Student: The target is PTS sugar transporter subunit IIA, from Bacillota.

Target sequence: MDLINENLIQINVMLKDKNEVINELAEMLYNDERTCNKEGLIQDILKREEEFSTSMGLGVAIPHAHTEHVNKPSLIFIKLSEAISWGNDDNVELIFGIANPSTNISNDHLKILAELARKLMDDEFRGKLVSIEDKKEALKIVSFLNNCI

Starting minibinder: MKTKKEIFKEAIEIAKEFIEIIKDEYEEYKDEFDEDDVEKYEKKYDELVEFYNELVSRDDWDDDEAAMLSMMEFAFFKLMRLIFFIIKIIKKQ

The predicted pose of the binder on its target:
Amino acid sequence: MDLINENLIQINVMLKDKNEVINELAEMLYNDERTCNKEGLIQDILKREEEFSTSMGLGVAIPHAHTEHVNKPSLIFIKLSEAISWGNDDNVELIFGIANPSTNISNDHLKILAELARKLMDDEFRGKLVSIEDKKEALKIVSFLNNCI
Amino acid sequence: MKTKKEIFKEAIEIAKEFIEIIKDEYEEYKDEFDEDDVEKYEKKYDELVEFYNELVSRDDWDDDEAAMLSMMEFAFFKLMRLIFFIIKIIKKQ
Repeated sequence: MDLINENLIQINVMLKDKNEVINELAEMLYNDERTCNKEGLIQDILKREEEFSTSMGLGVAIPHAHTEHVNKPSLIFIKLSEAISWGNDDNVELIFGIANPSTNISNDHLKILAELARKLMDDEFRGKLVSIEDKKEALKIVSFLNNCI
Repeated sequence: MKTKKEIFKEAIEIAKEFIEIIKDEYEEYKDEFDEDDVEKYEKKYDELVEFYNELVSRDDWDDDEAAMLSMMEFAFFKLMRLIFFIIKIIKKQ
């Protein structure tokens, strides 16, 4: 079962703020048949974001949730056409959305975060993601994450 | 089949790996930190290690596994932010 596929990648999308990003994440998951309840999923991600911001610095945010509204572990990648404010001093242009079912106890979420953190430390990797124009090439670059769980 | 104890131990080991990465990166590049950045790093690192040590010292996780994992993920997110802080200092333009 794939964590991320082409349906969960968008390149050079114009979104104006964090709320639109979270709405788009839920829409992408709905269209890939990973959720039956977009609003519930949106609310779970917003609730998690309110606990503490998921902006990391260096243009990256990782909005995420453990949620009953997703049927399998899912990773979404969005490269924005223009960086947006994440509601603090951080501007964000690379989005890694993560949604995991809350029905089973596992470290899937943490393993995804750890592998992502390892790669995001690499300037070359971040630079490739920012310069990508094609979701197929983006998938080749991030598909290693399909092996982390 | 992973037990609750094994899941918790695995999460602790992942966090420990990243605490070590943070320490090693800081020690390698600390000369590039000005006095304010050193103070900021040390405060964040001490708070992180204290939080981590509190999590690993607990043995009362039996009734709230979701809360336990959420706290471990929160700790890990703080780890990631500190790593990115270090990278930002190293890459100061």

Tutor: Every structure and outcome here is computed, and none has experimental confirmation.

Student: What does E10→P, in the binder's first helix, do to complex formation?

Tutor: It is predicted to leave it unaffected. E10 hydrogen-bonds to the target's N107 and forms a salt bridge with K111, while proline keeps no stable contact. The binder's F8 and A11 now lean on the target's L110, which may compensate. The starting design remains the baseline.

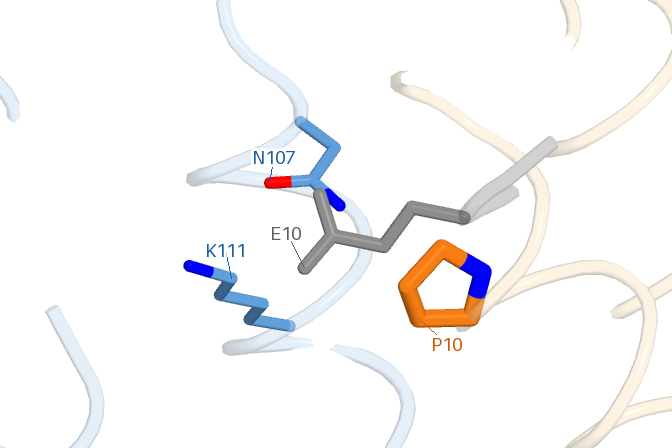
E10→P near the target's N107 and K111, with the old side chain gray, the new one orange and target residues blue. Each close-up shows one of several predicted models, with close polar atoms joined by dashes; the discussion ignores those that don't recur across predictions.

Student: What happens if we go with E17→K in helix 1 and E73→A in helix 3?

Tutor: Predicted binding gets far weaker. In the baseline, E17 pairs with the target's R118, and E73 hydrogen-bonds to H66 while resting against it and H109. Lysine could repel R118, and alanine is too short to replace E73. But the variant has no reliable placement on the target, and neither swap can be singled out.

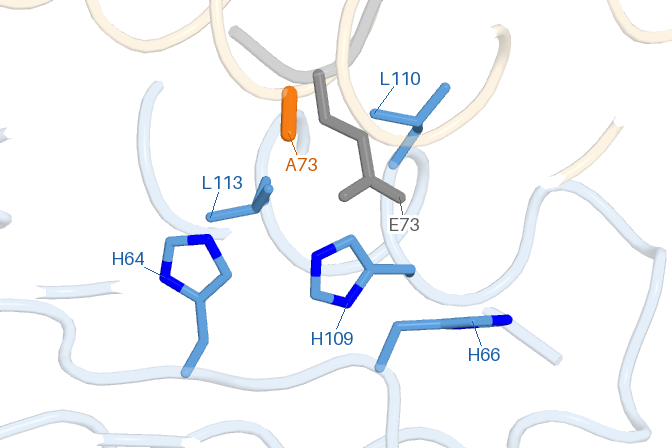
E73→A beside the target's H64, H66 and H109.

Student: Is the variant with E17→Q and F76→D a stronger binder than the baseline?

Tutor: No, it is predicted to be weaker. Glutamine gives up the salt bridge to R118. F76, in helix 3, covers the target's L110, L113 and A114, whereas aspartate hydrogen-bonds to H64, and the binder shifts. Trading a ring for a charge beside that greasy patch is plausibly costly, though the trial doesn't separate the swaps.

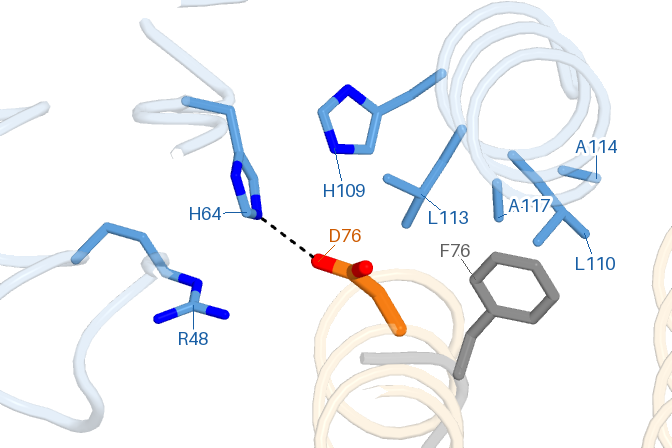
F76→D with the target's H64, L110, L113 and A114.

Student: Is binding enhanced by I7→M, early in helix 1?

Tutor: No, it is essentially unaltered in the prediction. Methionine keeps isoleucine's contact with the target's I105 and also reaches S106. The hydrogen bond to N107 survives, probably because it uses the binder's backbone. I7 stays.

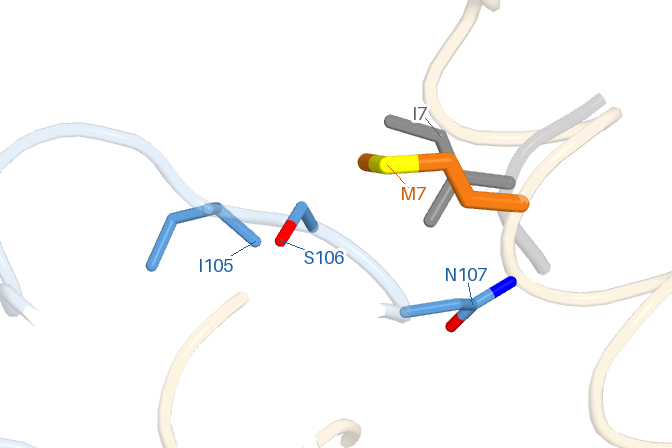
I7→M next to the target's I105, S106 and N107.

Student: Does E10→A tend to improve or spoil binding?

Tutor: It is predicted to spoil it. Alanine only grazes N107 and cannot pair with K111, and the backbone bond from the binder's I7 to N107 disappears too. Proline also gave up glutamate's bonds without a penalty, so their loss can't be the whole explanation. The difference may be that proline's variant keeps the I7 bond and gains packing nearby.

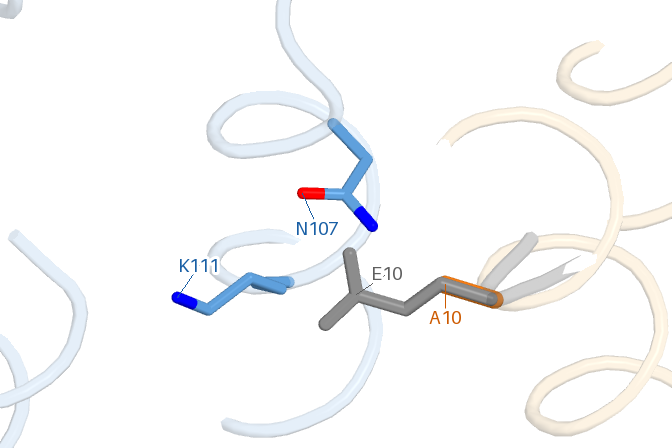
E10→A facing the target's N107 and K111.

Student: Are F84→I and I87→A, both in helix 3, favourable or unfavourable together?

Tutor: Unfavourable, by the prediction. F84 spreads across the target's M56, G57, L58, V60 and L120, but isoleucine reaches only L58. At 87, alanine keeps M121 and lets go of L58. Both side chains shrink, probably leaving this hydrophobic surface poorly covered, though their shares of the loss are unknown.

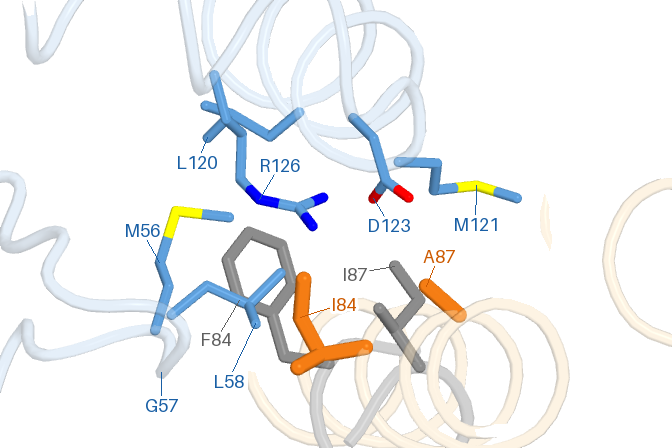
F84→I and I87→A around the target's M56, L58, L120 and M121.

Student: How do F74→L and M80→L, in the same helix, affect complex formation?

Tutor: Complex formation is predicted to be favoured. L74 touches the target's F52 just as phenylalanine did, and L80 keeps M56 and A117 while losing L113. The binder's K78 and R81 now also lie against F52, and F18 reaches M121. The leucines may let the helices settle better, but neither earns the credit alone. Both enter the baseline.

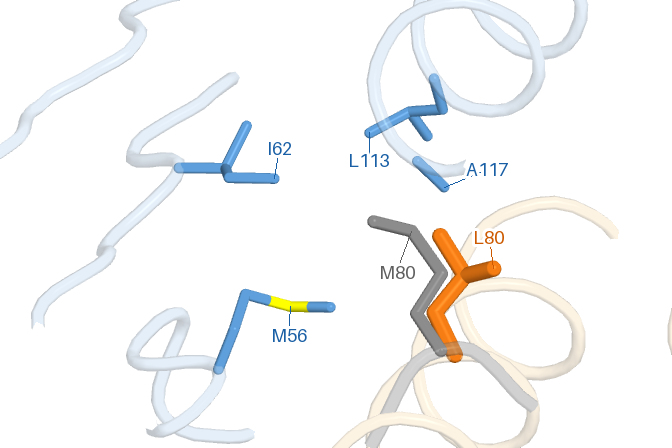
M80→L among the target's M56, I62, L113 and A117.

Student: What happens to binding with F18→M, in helix 1?

Tutor: It gets much weaker in the model. F18 lies across the target's A114, R118 and M121, and methionine retains only A114. The binder's I14 also comes away from L110. A broad, rigid ring seems to span this surface in a way that a thin, flexible chain cannot.

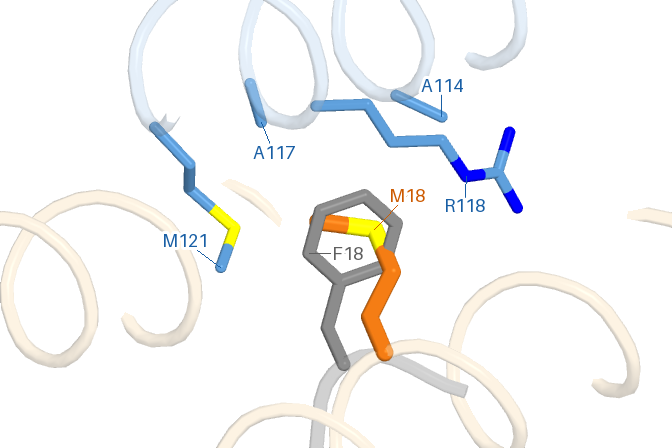
F18→M against the target's A114, A117, R118 and M121.

Student: Is the E25→K variant, further along helix 1, a stronger binder than the baseline?

Tutor: Yes, it is predicted to be stronger, although neither residue makes a lasting contact with the target. Elsewhere, the binder's R81 gains a hydrogen bond to S55 and regains a salt bridge to D90. The charge reversal might act at a distance, but the local contacts don't explain the gain. K25 joins the baseline.

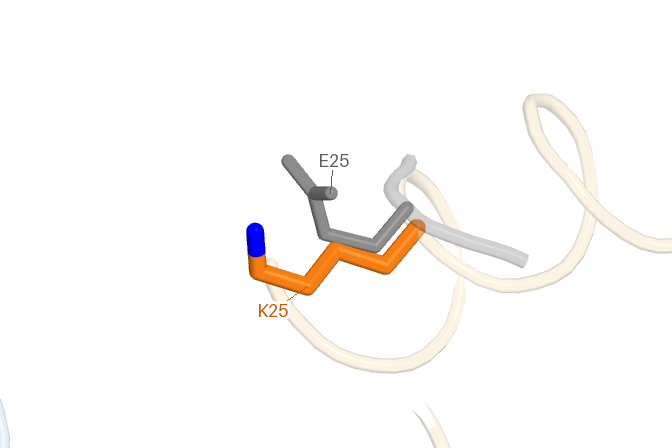
E25→K, with no target residue close enough to be drawn.

Student: Does I7→L enhance binding?

Tutor: No, predicted binding is essentially unaltered. Leucine sits against the target's I105 and S106 and keeps the backbone bond to N107, just as isoleucine does in this baseline. Taken with methionine, that suggests several medium-sized hydrophobic side chains fit here. We keep I7.

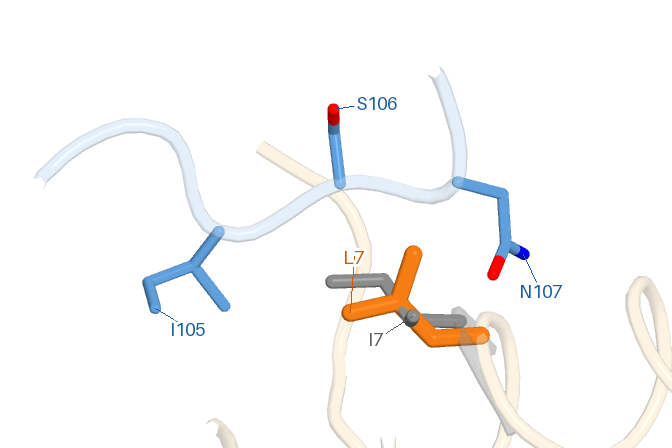
I7→L alongside the target's I105, S106 and N107.

Student: Would I21→F, in helix 1, improve or spoil binding?

Tutor: It is expected to spoil it. Isoleucine touches the target's M121, and phenylalanine adds R118. However, the binder's E17 loses its salt bridge to R118, and F18 trades A114 and M121 for A117. The larger ring probably crowds its neighbours out of useful positions.

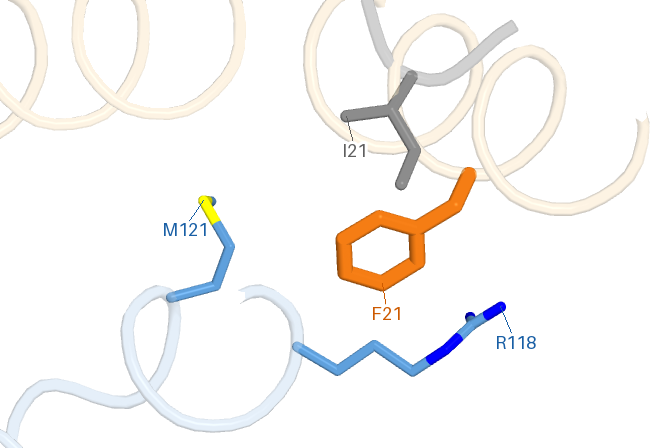
I21→F near the target's R118 and M121.

Student: Is E73→Y with F77→I, both in helix 3, favourable or unfavourable?

Tutor: Strongly unfavourable in the prediction. Tyrosine keeps the target's H109 but loses H66. F77 nestles among F52, T54, S55, M56, I62 and H64, and isoleucine holds only F52, M56 and H64. An underfilled pocket is a plausible cause, but the bulky tyrosine could contribute too.

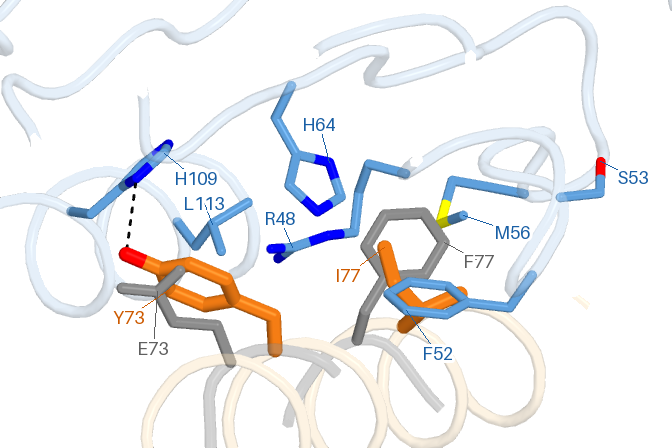
F77→I and E73→Y with the target's F52, M56, H64 and H109.

Student: What do F77→D and I87→T do to complex formation?

Tutor: It is predicted to be heavily disfavoured. Aspartate abandons the F77 pocket for a salt bridge with the target's R48. Threonine keeps isoleucine's contacts with L58 and M121 and adds a hydrogen bond to the backbone of M56. The new polar bonds seem a poor substitute for a buried ring, although this pair doesn't isolate position 77.

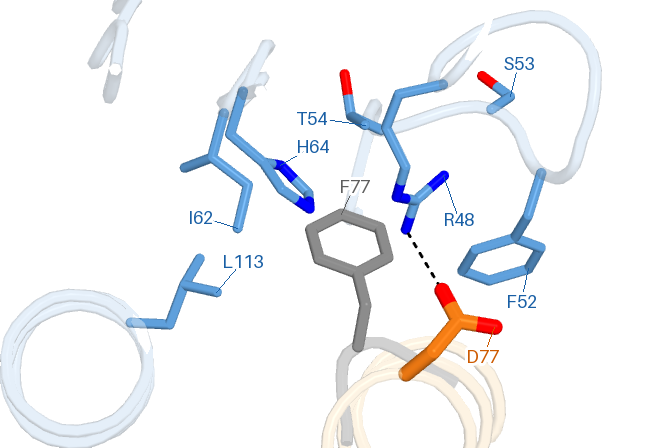
F77→D near the target's R48, F52, I62 and H64.

Student: What happens if we go with E73→Q?

Tutor: Nothing really; predicted binding is roughly unchanged. Glutamine still rests on the target's H109 but no longer touches or hydrogen-bonds to H66. That bond and the negative charge therefore look dispensable, so losing H66 is unlikely by itself to explain the earlier pairs involving position 73. The baseline keeps E73.

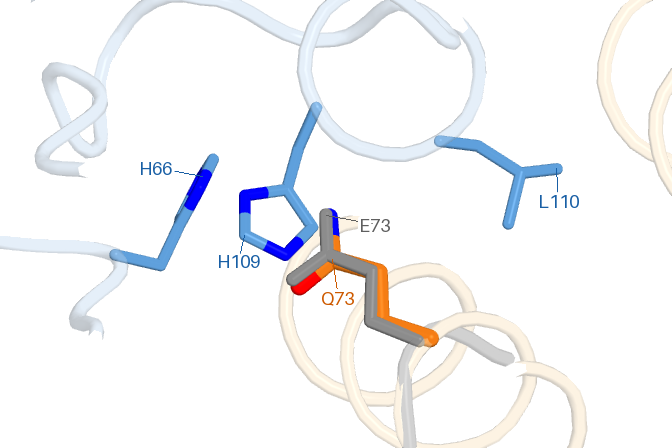
E73→Q beside the target's H66, H109 and L110.

Student: Is a variant combining I7→L and F18→M stronger than the baseline?

Tutor: No, it is predicted to be far weaker. L7 moves from the target's I105 and S106 to N107 and K111, losing the backbone bond. M18 touches A117 and M121 instead of the ring's A114, R118 and M121. Since I7→L alone is neutral and F18→M alone was very damaging on the previous baseline, the missing ring is the likelier cause.

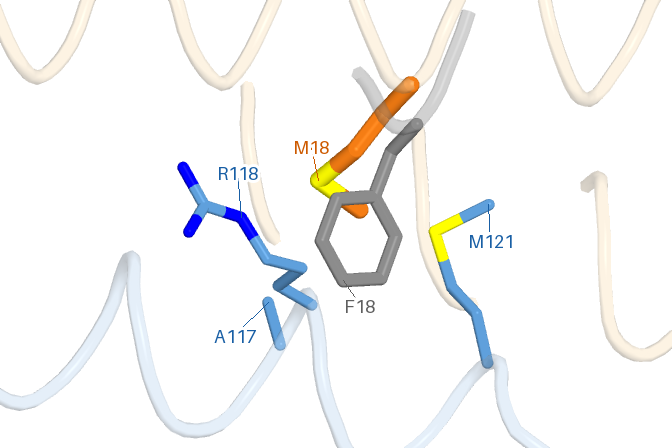
F18→M by the target's A117, R118 and M121, with the old binder laid onto the new pose.

Student: Is binding enhanced by F84→I on its own?

Tutor: No, it is greatly diminished in the prediction. In this baseline, F84 bridges the target's M56 and L58 on one side and L120 and M121 on the other. Isoleucine touches M56, G57 and L58 but falls short of the far side. As the earlier pair with I87→A suggested, being hydrophobic seems insufficient here without the ring's reach.

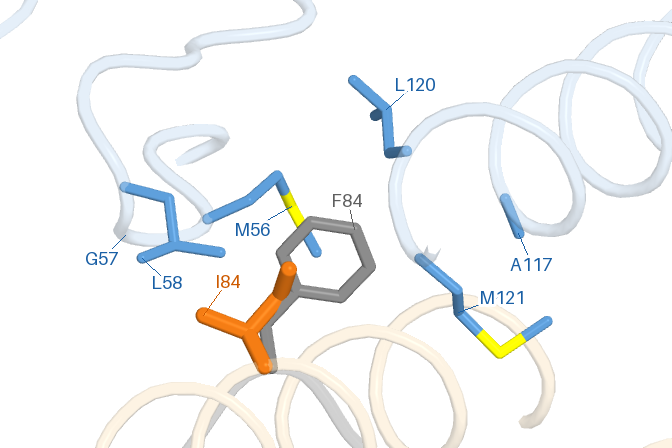
F84→I between the target's M56, L58, L120 and M121.

Student: Which design comes out best overall?

Tutor: The one carrying E25→K, F74→L and M80→L. It has a confidently modelled interface and is predicted to bind far better than the start.

Final sequence: MKTKKEIFKEAIEIAKEFIEIIKDKYEEYKDEFDEDDVEKYEKKYDELVEFYNELVSRDDWDDDEAAMLSMMELAFFKLLRLIFFIIKIIKKQ

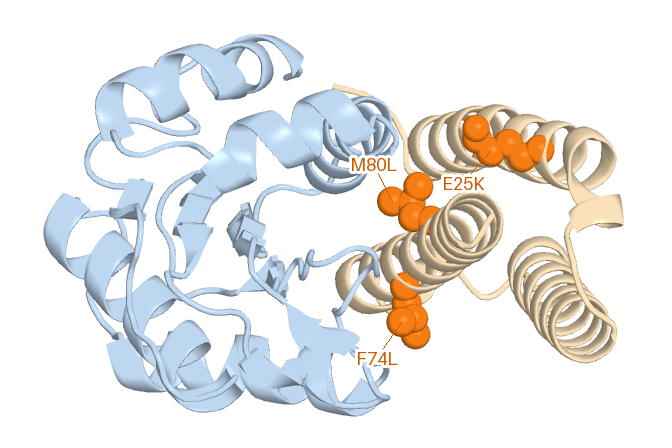
The whole final complex, with the target pale blue, the binder pale orange and the side chains that differ from the start as orange spheres.

Student: So what does this target want from a binder?

Tutor: The predictions favour broad hydrophobic coverage from helices 1 and 3. The clearest cases are phenylalanine at binder position 18, over the target's A114, R118 and M121, and at 84, bridging M56 and L58 to L120 and M121. F76 on L110, L113 and A114, and F77 in the pocket by F52 and H64, also look important, though they change only in paired swaps.

Around those rings, the predictions favour leucines at 74 and 80 together, isoleucine at 21 and lysine at 25, the last for unclear reasons. Position 7 accepts isoleucine, leucine or methionine, and 73 accepts glutamate or glutamine. At the edges, the best design pairs its E10, E17 and R81 with the target's K111, R118 and D90, though none of those salt bridges is shown to be essential.

The changes to avoid, by these predictions, are shrinking the rings or replacing them with charges, putting phenylalanine at 21, and trimming E10 to alanine.